# Fitting a nanobody to a mixed hydrophobic and charged surface on a PemK/MazF toxin

A site that mixes aromatic and aliphatic side chains with acidic and basic ones poses a double problem: a binder must cover the nonpolar surface without stranding charges away from water. Here the site belonged to a type II toxin-antitoxin system PemK/MazF family toxin from Bacillota. All structures and binding outcomes were computational estimates, and none was measured.

Target sequence: MGRESRHSQTEAYGNGGNRMIHKGEIYITDRYRGGKKDYGRPVLVLSSSDSIRETGFALVAPMARRERFSGAPHVPVSDFKGRPYVVILERTKALPERILWANTGYLPRREMIRVEGGLCRLLEL

Starting nanobody: EVQLVESGGGLVQTGDSLRLSCAASGSVIGGNVNAWFRQAPGKQRELVARVLADGSTNYADFAKVRFTISRDTAKQTVYLQMSSLRPEDTAVYYCAVAYDREGYWGQGTQVTVSS

In the starting model, nanobody framework and complementarity-determining region (CDR) residues surrounded target Trp101, while CDR3 paired with two target charges. Each round mutated the parent, the best nanobody so far, which stayed unchanged unless stated. Numbering is sequential along each chain and follows no antibody scheme.

## Round 1

The variant carried phenylalanine in place of Ala35 (CDR1), which lay against target Trp101, and isoleucine in place of Val97 (CDR3), which grazed it. Predicted binding was much weaker. No reliable complex emerged, possibly because phenylalanine crowded the indole ring.

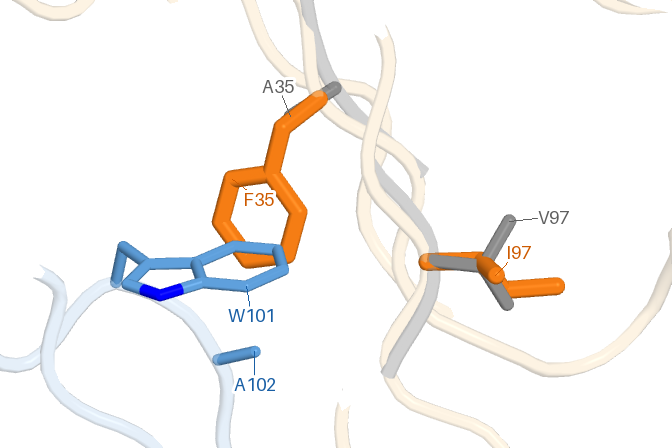
Phe35 and Ile97 overlaid on the parent's pose near target Trp101 and Ala102, with old side chains gray, new ones orange and target residues blue. Throughout, dashed lines are the polar contacts of just the one model drawn; the description keeps to bonds found in a majority of the models.

## Round 2

CDR2 received histidine in place of Leu52, which contacted target Gly17, and tyrosine in place of Asn58, which had no stable partner. The pair was predicted to be damaging. His52 met target Gly16 and Tyr58 remained unengaged, leaving the loss unexplained.

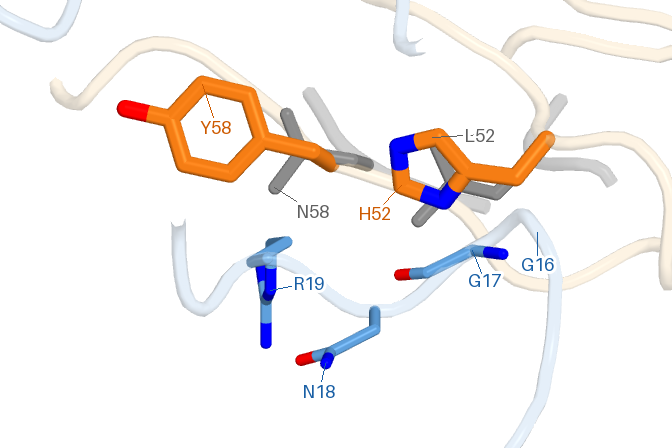
His52 and Tyr58, with target Gly16 through Arg19.

## Round 3

CDR3 took glutamate in place of Asp100, salt-bridged to target Arg83, and aspartate in place of Gly103, whose backbone hydrogen-bonded to that of target Gly40. Predicted binding fell sharply. The nanobody could not be placed reliably; a carboxylate near nonpolar target Ile28 may have contributed.

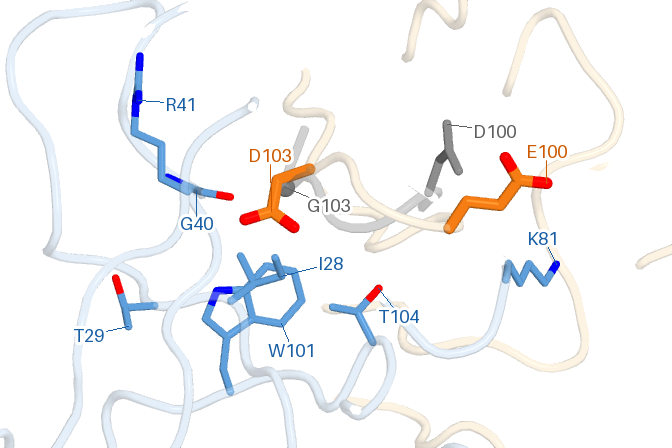
Asp103 and Glu100 overlaid on the parent's pose, with target Ile28, Gly40 and Lys81.

## Round 4

Arginine in place of Val33 (CDR1) altered a contact with target Trp101 and Ala102, and glutamine in place of Gly103 altered the partner of target Gly40. Together they were predicted to be severely damaging. No dependable pose resulted, perhaps because long polar side chains suited these close contacts poorly.

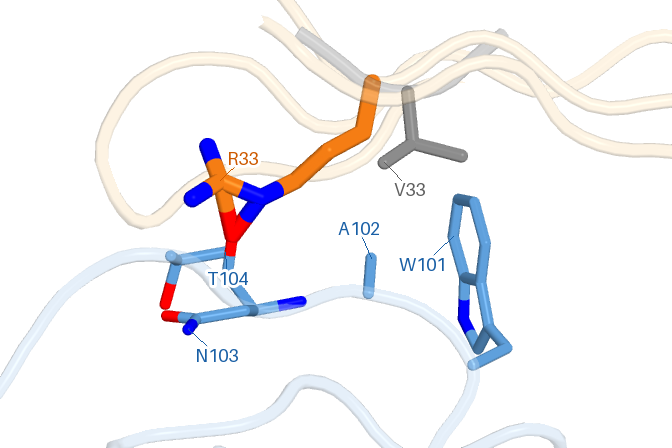
Arg33, with target Trp101 through Thr104.

## Round 5

Proline in place of Ala35 and valine in place of Gly103 changed residues touching target Trp101 and Gly40, respectively. Much weaker binding was predicted. The arrangement became uncertain, and either mutation could have strained the backbone.

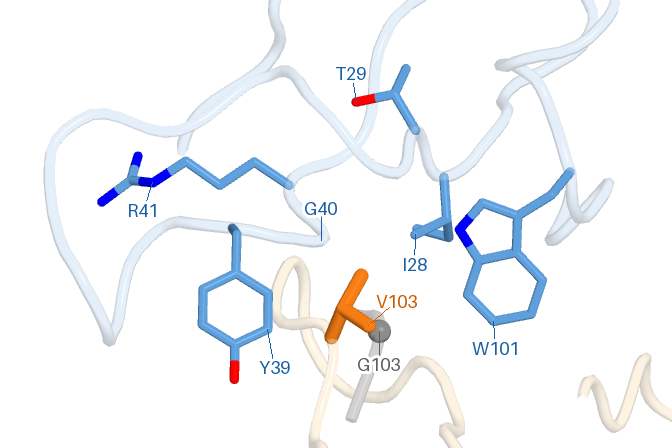
Val103 overlaid on the parent's pose near target Ile28, Gly40 and Trp101.

## Round 6

CDR3 received leucine in place of Asp100 and tryptophan in place of Arg101, the respective salt-bridge partners of target Arg83 and Asp79. The pair was predicted to be advantageous, and this variant became the parent.

In a shifted pose, binder Trp101 contacted target Ile26, Met63, Val77, Ser78, Asp79, Tyr85, Thr104 and Leu107. Leu100 lay against target Phe80, Lys81 and Arg83. Both new residues hydrogen-bonded through their backbones to target Thr104, and binder Glu102 bonded to target Tyr85. Burying nonpolar surface probably outweighed the lost salt bridges, although neither mutation was tested alone.

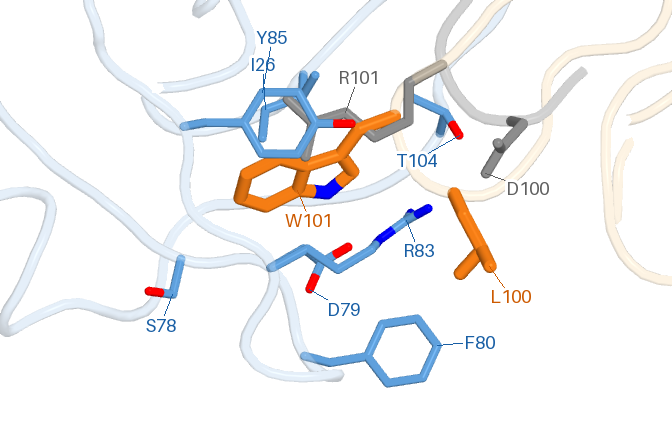
Binder Trp101 and Leu100, with target Ile26, Phe80, Arg83 and Tyr85.

## Round 7

The mutations were valine in place of the broadly engaged Trp101, aspartate in place of Glu102, bonded to target Tyr85, and tyrosine in place of Gly103, now skimming target Ile28 and Gly40. Predicted binding was far weaker. No credible complex formed, plausibly in part because valine could not span the indole's contacts.

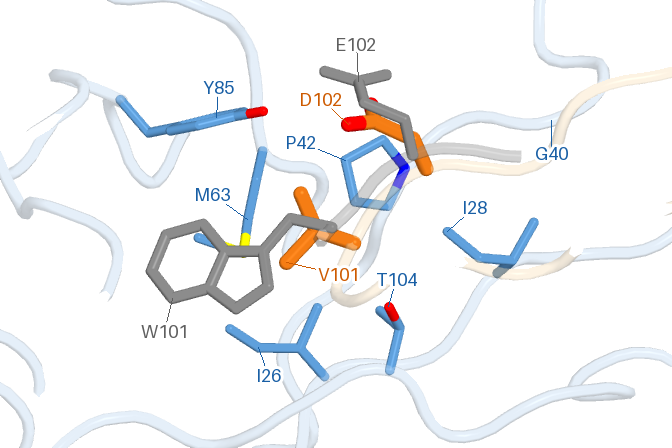
Val101 and Asp102 overlaid on the parent's pose near target Ile26, Met63 and Tyr85.

## Round 8

Isoleucine in place of Val33 and glutamine in place of Arg50 (CDR2) changed two neighbors of target Trp101, while glycine in place of Tyr99 (CDR3) changed one grazing target Thr104. The combination was predicted to be highly damaging. Ile33 met target Tyr13 and Ala102, and Gln50 met target Gly14. Both had left target Trp101 as the nanobody moved, a likely cost.

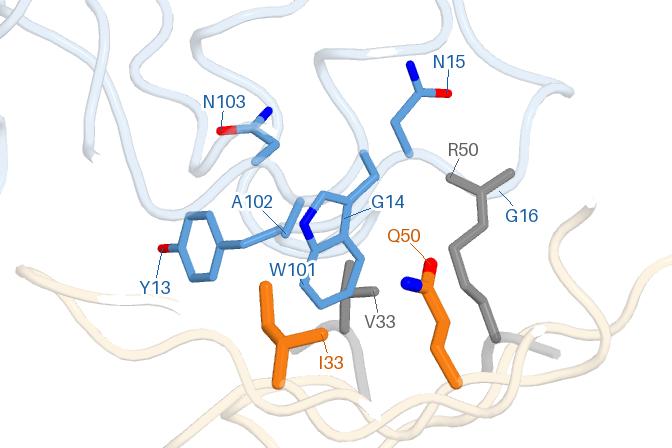
Gln50 and Ile33, with target Tyr13, Gly14, Trp101 and Ala102.

## Round 9

Glutamine in place of Arg50, which bonded to the backbone of target Trp101, accompanied phenylalanine in place of the unengaged Asp54 (CDR2) and valine in place of Gly103, near target Gly40. Predicted binding was weaker. Gln50 hydrogen-bonded to target Trp101, Phe54 stayed free, and Val103 contacted target Ile28, Gly40 and Trp101. However, binder Ala35, Ala96 and Trp105 lost that tryptophan, which may have outweighed these gains.

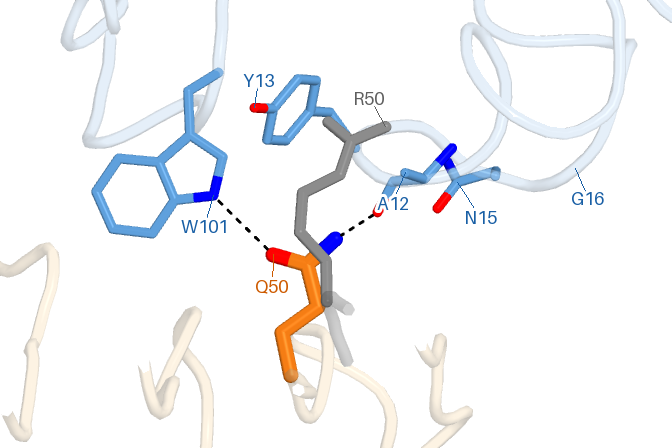
Gln50, with target Tyr13, Asn15 and Trp101.

## Round 10

Aspartate stood in place of both Asn58, now touching target Gly16, and Leu100, beside target Phe80, Lys81 and Arg83. The pair was predicted to be tolerated, with essentially no change, and was not kept. Asp58 grazed target Gly14. Asp100 bridged to target Lys81 and Arg83, an attraction perhaps offset by repulsion from target Asp79.

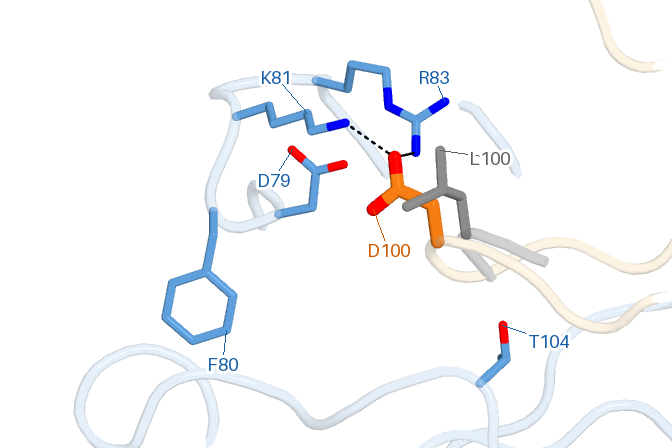
Asp100, with target Asp79, Lys81 and Arg83.

## Round 11

This round combined serine in place of the unengaged Tyr59 (CDR2), aspartate in place of Leu100, beside target Arg83, and threonine in place of Glu102, bonded to target Tyr85. Predicted binding was stronger, and all three mutations passed to the new parent.

Asp100 bridged to target Arg83, still near target Asp79; Thr102 skimmed target Ile28 and Gly40; Ser59 found no partner. As the pose adjusted, binder Trp101 gained target Pro42 but lost target Ser78, Leu107 and its hydrogen bond to Thr104. Since Asp100 had brought no net gain in round 10, its companions may have mattered, but the contacts did not establish how.

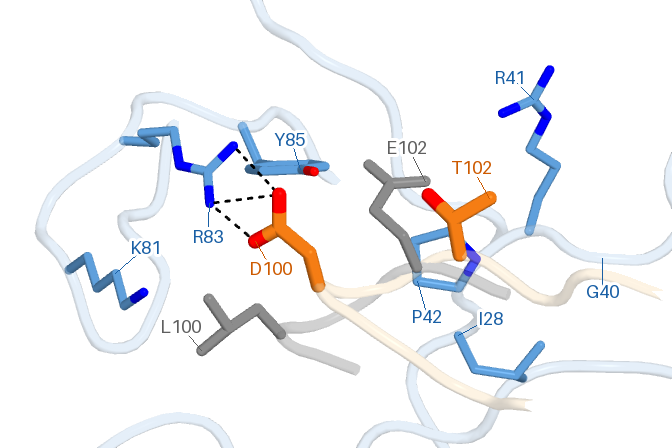
Asp100 and Thr102, with target Ile28, Gly40, Arg83 and Tyr85.

## Round 12

Three residues against target Trp101 changed, with threonine in place of Val33, proline in place of Ala35 and valine in place of Ala96 (CDR3). Predicted binding dropped steeply. Thr33 and Pro35 contacted target Ala102, and Val96 grazed target Ile28, suggesting that the tryptophan's seat had been disrupted.

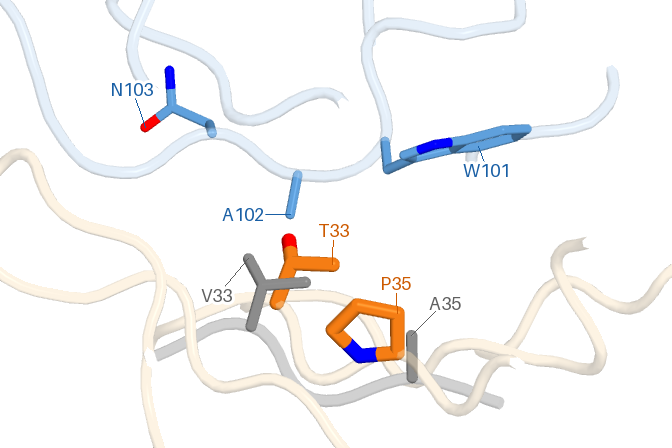
Thr33 and Pro35, with target Trp101 through Asn103.

## Round 13

Threonine in place of the unengaged Ser59 accompanied methionine in place of Ala96, against target Trp101. This was predicted to be very damaging. No trustworthy pose remained; methionine may have occupied space the indole needed.

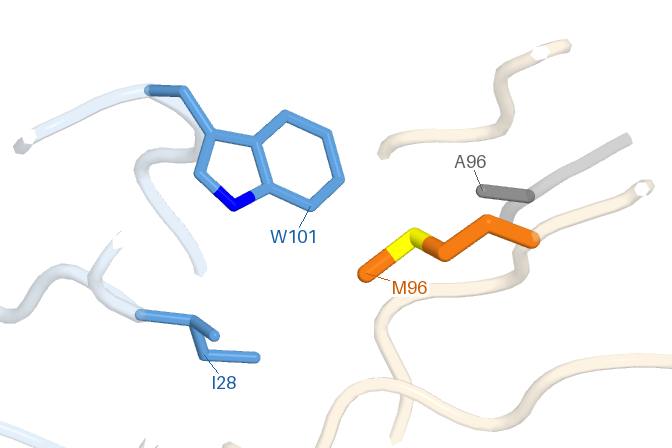
Met96, with target Ile28 and Trp101.

## Round 14

Asparagine appeared in place of both Ser59, which lacked a partner, and Thr102, which skimmed target Ile28 and Gly40. Weaker binding was predicted. Asn59 stayed free, while Asn102 hydrogen-bonded to target Tyr85 and Thr104. The accompanying shift probably cost more, breaking the salt bridge from binder Arg45 to target Asp30 and separating binder Ala98 from target Ile28 and Trp101.

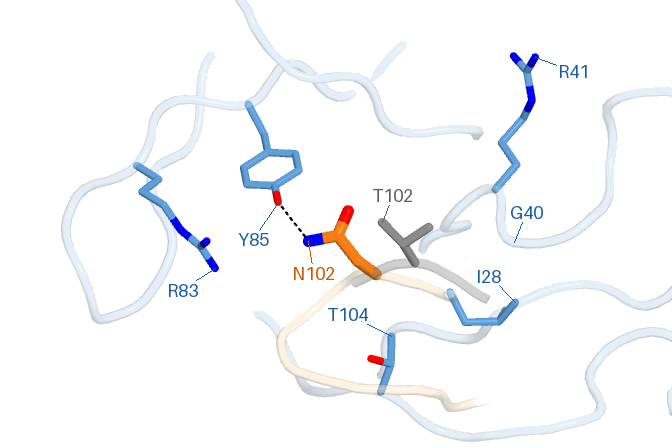
Asn102, with target Ile28, Tyr85 and Thr104.

## Round 15

The variant had leucine in place of Arg50, bonded to the backbone of target Trp101, and isoleucine in place of Val97, which grazed that residue. Predicted binding weakened. Leu50 contacted target Tyr13 and Trp101, and Ile97 remained marginal. Leucine's inability to donate a side-chain hydrogen bond may have contributed, as may renewed loss of binder Arg45's salt bridge.

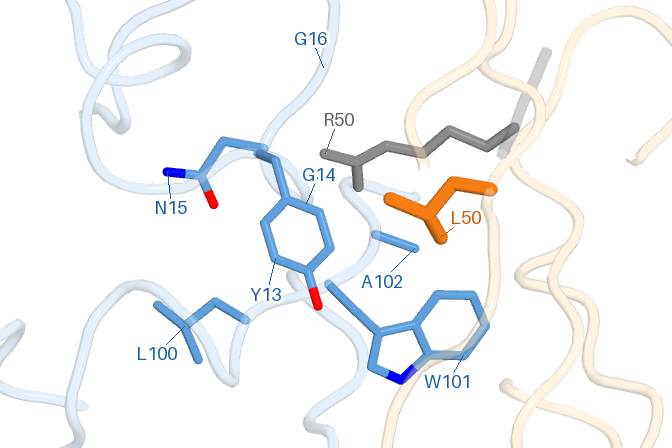
Leu50, with target Tyr13 and Trp101.

## Round 16

Phenylalanine in place of Ala53 and arginine in place of Ser59 changed unengaged CDR2 positions, alongside tyrosine in place of Trp101, which covered the patch around target Met63. The set was predicted to be strongly damaging. Phe53 reached target Thr104 and Arg59 stayed free. Tyr101 hydrogen-bonded to target Asp79 but lost target Met63, suggesting poorer filling by the smaller ring.

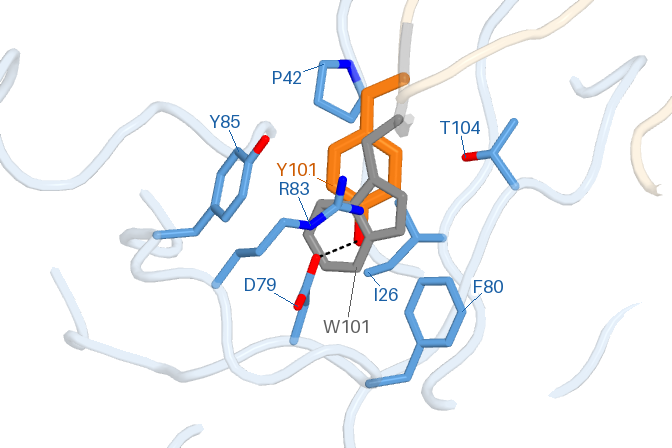
Tyr101, with target Ile26, Pro42, Asp79 and Tyr85.

## Round 17

Tyrosine in place of Val33 and methionine in place of Ala96 changed two contacts with target Trp101. Far weaker binding was predicted. The complex could not be modelled reliably, consistent with crowding around the indole.

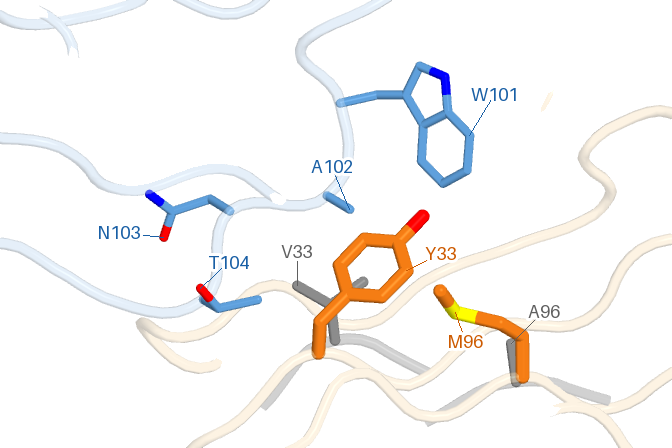
Tyr33 and Met96, with target Trp101 through Thr104.

## Round 18

Tryptophan in place of Arg50 and methionine in place of Ala98 (CDR3), both partners of target Trp101, came with phenylalanine in place of binder Trp101, against target Met63 and Tyr85. Predicted binding was much weaker. No convincing pose emerged; added bulk at the first two positions was one possible cause.

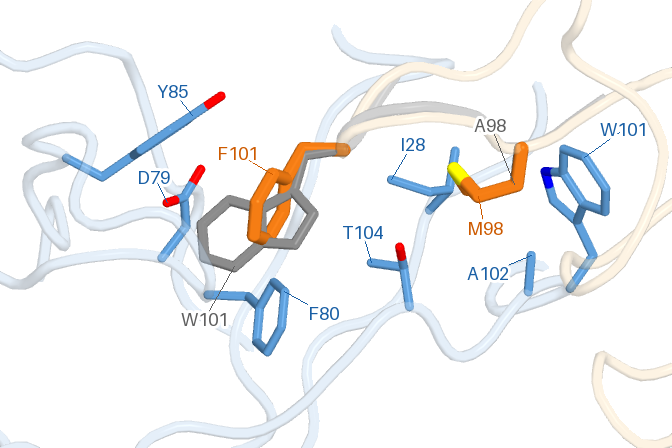
Phe101 and Met98 overlaid on the parent's pose near target Ile28, Tyr85 and Trp101.

## Round 19

CDR3 took methionine in place of Val97, grazing target Trp101, and phenylalanine in place of both Trp101, against target Met63, and Gly103, bonded to target Gly40. These were predicted to be severely damaging. Met97 was unengaged, and Phe101 retained much of the patch. Phe103 contacted target Ile28, Tyr39 and Trp101 without the backbone bond, possibly displacing the nanobody, whose Phe37 and Arg45 lost their interactions with target Asp30.

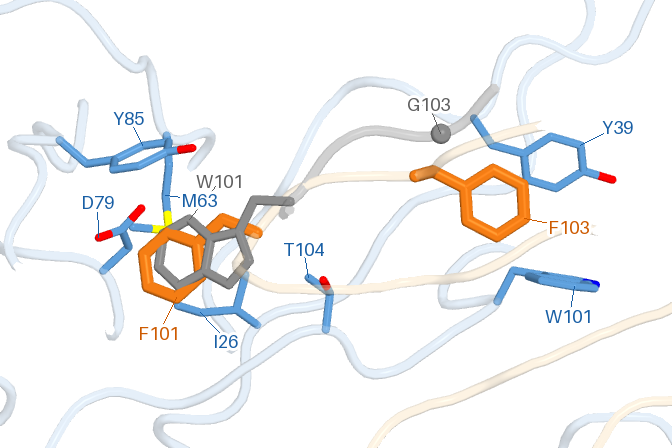
Phe101 and Phe103, with target Tyr39, Met63, Tyr85 and Trp101.

## What the predictions favor

The best design came from round 11. It differed from the start by Ser59, Trp101 and Thr102, and its predicted binding was far stronger, with a confidently modelled interface.

Final nanobody: EVQLVESGGGLVQTGDSLRLSCAASGSVIGGNVNAWFRQAPGKQRELVARVLADGSTNSADFAKVRFTISRDTAKQTVYLQMSSLRPEDTAVYYCAVAYDWTGYWGQGTQVTVSS

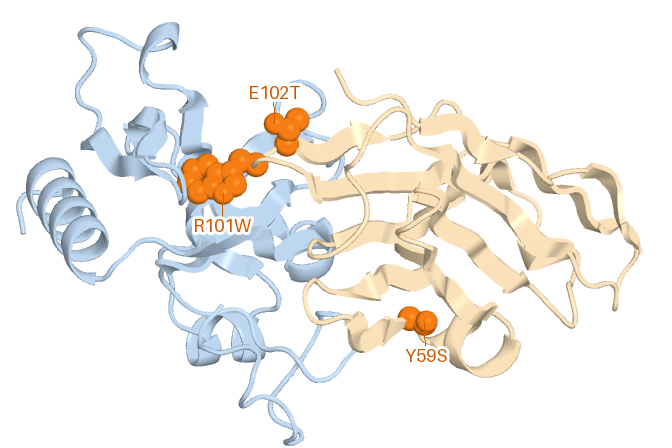
The final complex, with the target pale blue, the binder pale orange and side chains differing from the start as orange spheres.

The predictions favored an interface built around two tryptophans, one from each partner. Target Trp101 sat among small binder residues (Val33, Ala35, Ala96 and Ala98) and the framework aromatics Phe37 and Trp105, with binder Arg50 hydrogen-bonding to its backbone. Binder Trp101 supplied a large aromatic surface for target Ile26, Pro42, Met63 and Tyr85. Around these, binder Arg45 paired with target Asp30, and binder Gly103 bonded to the backbone of target Gly40. Binder position 100 accepted aspartate or leucine beside target Arg83.

The predictions disfavored variants with bulk or proline in the seat for target Trp101, a smaller residue replacing binder Trp101, a substitute for binder Arg50, or any side chain tried at binder position 103. Because mutations came in groups, these individual preferences remain inferences. Extra contacts did not compensate when packing around target Trp101 was lost.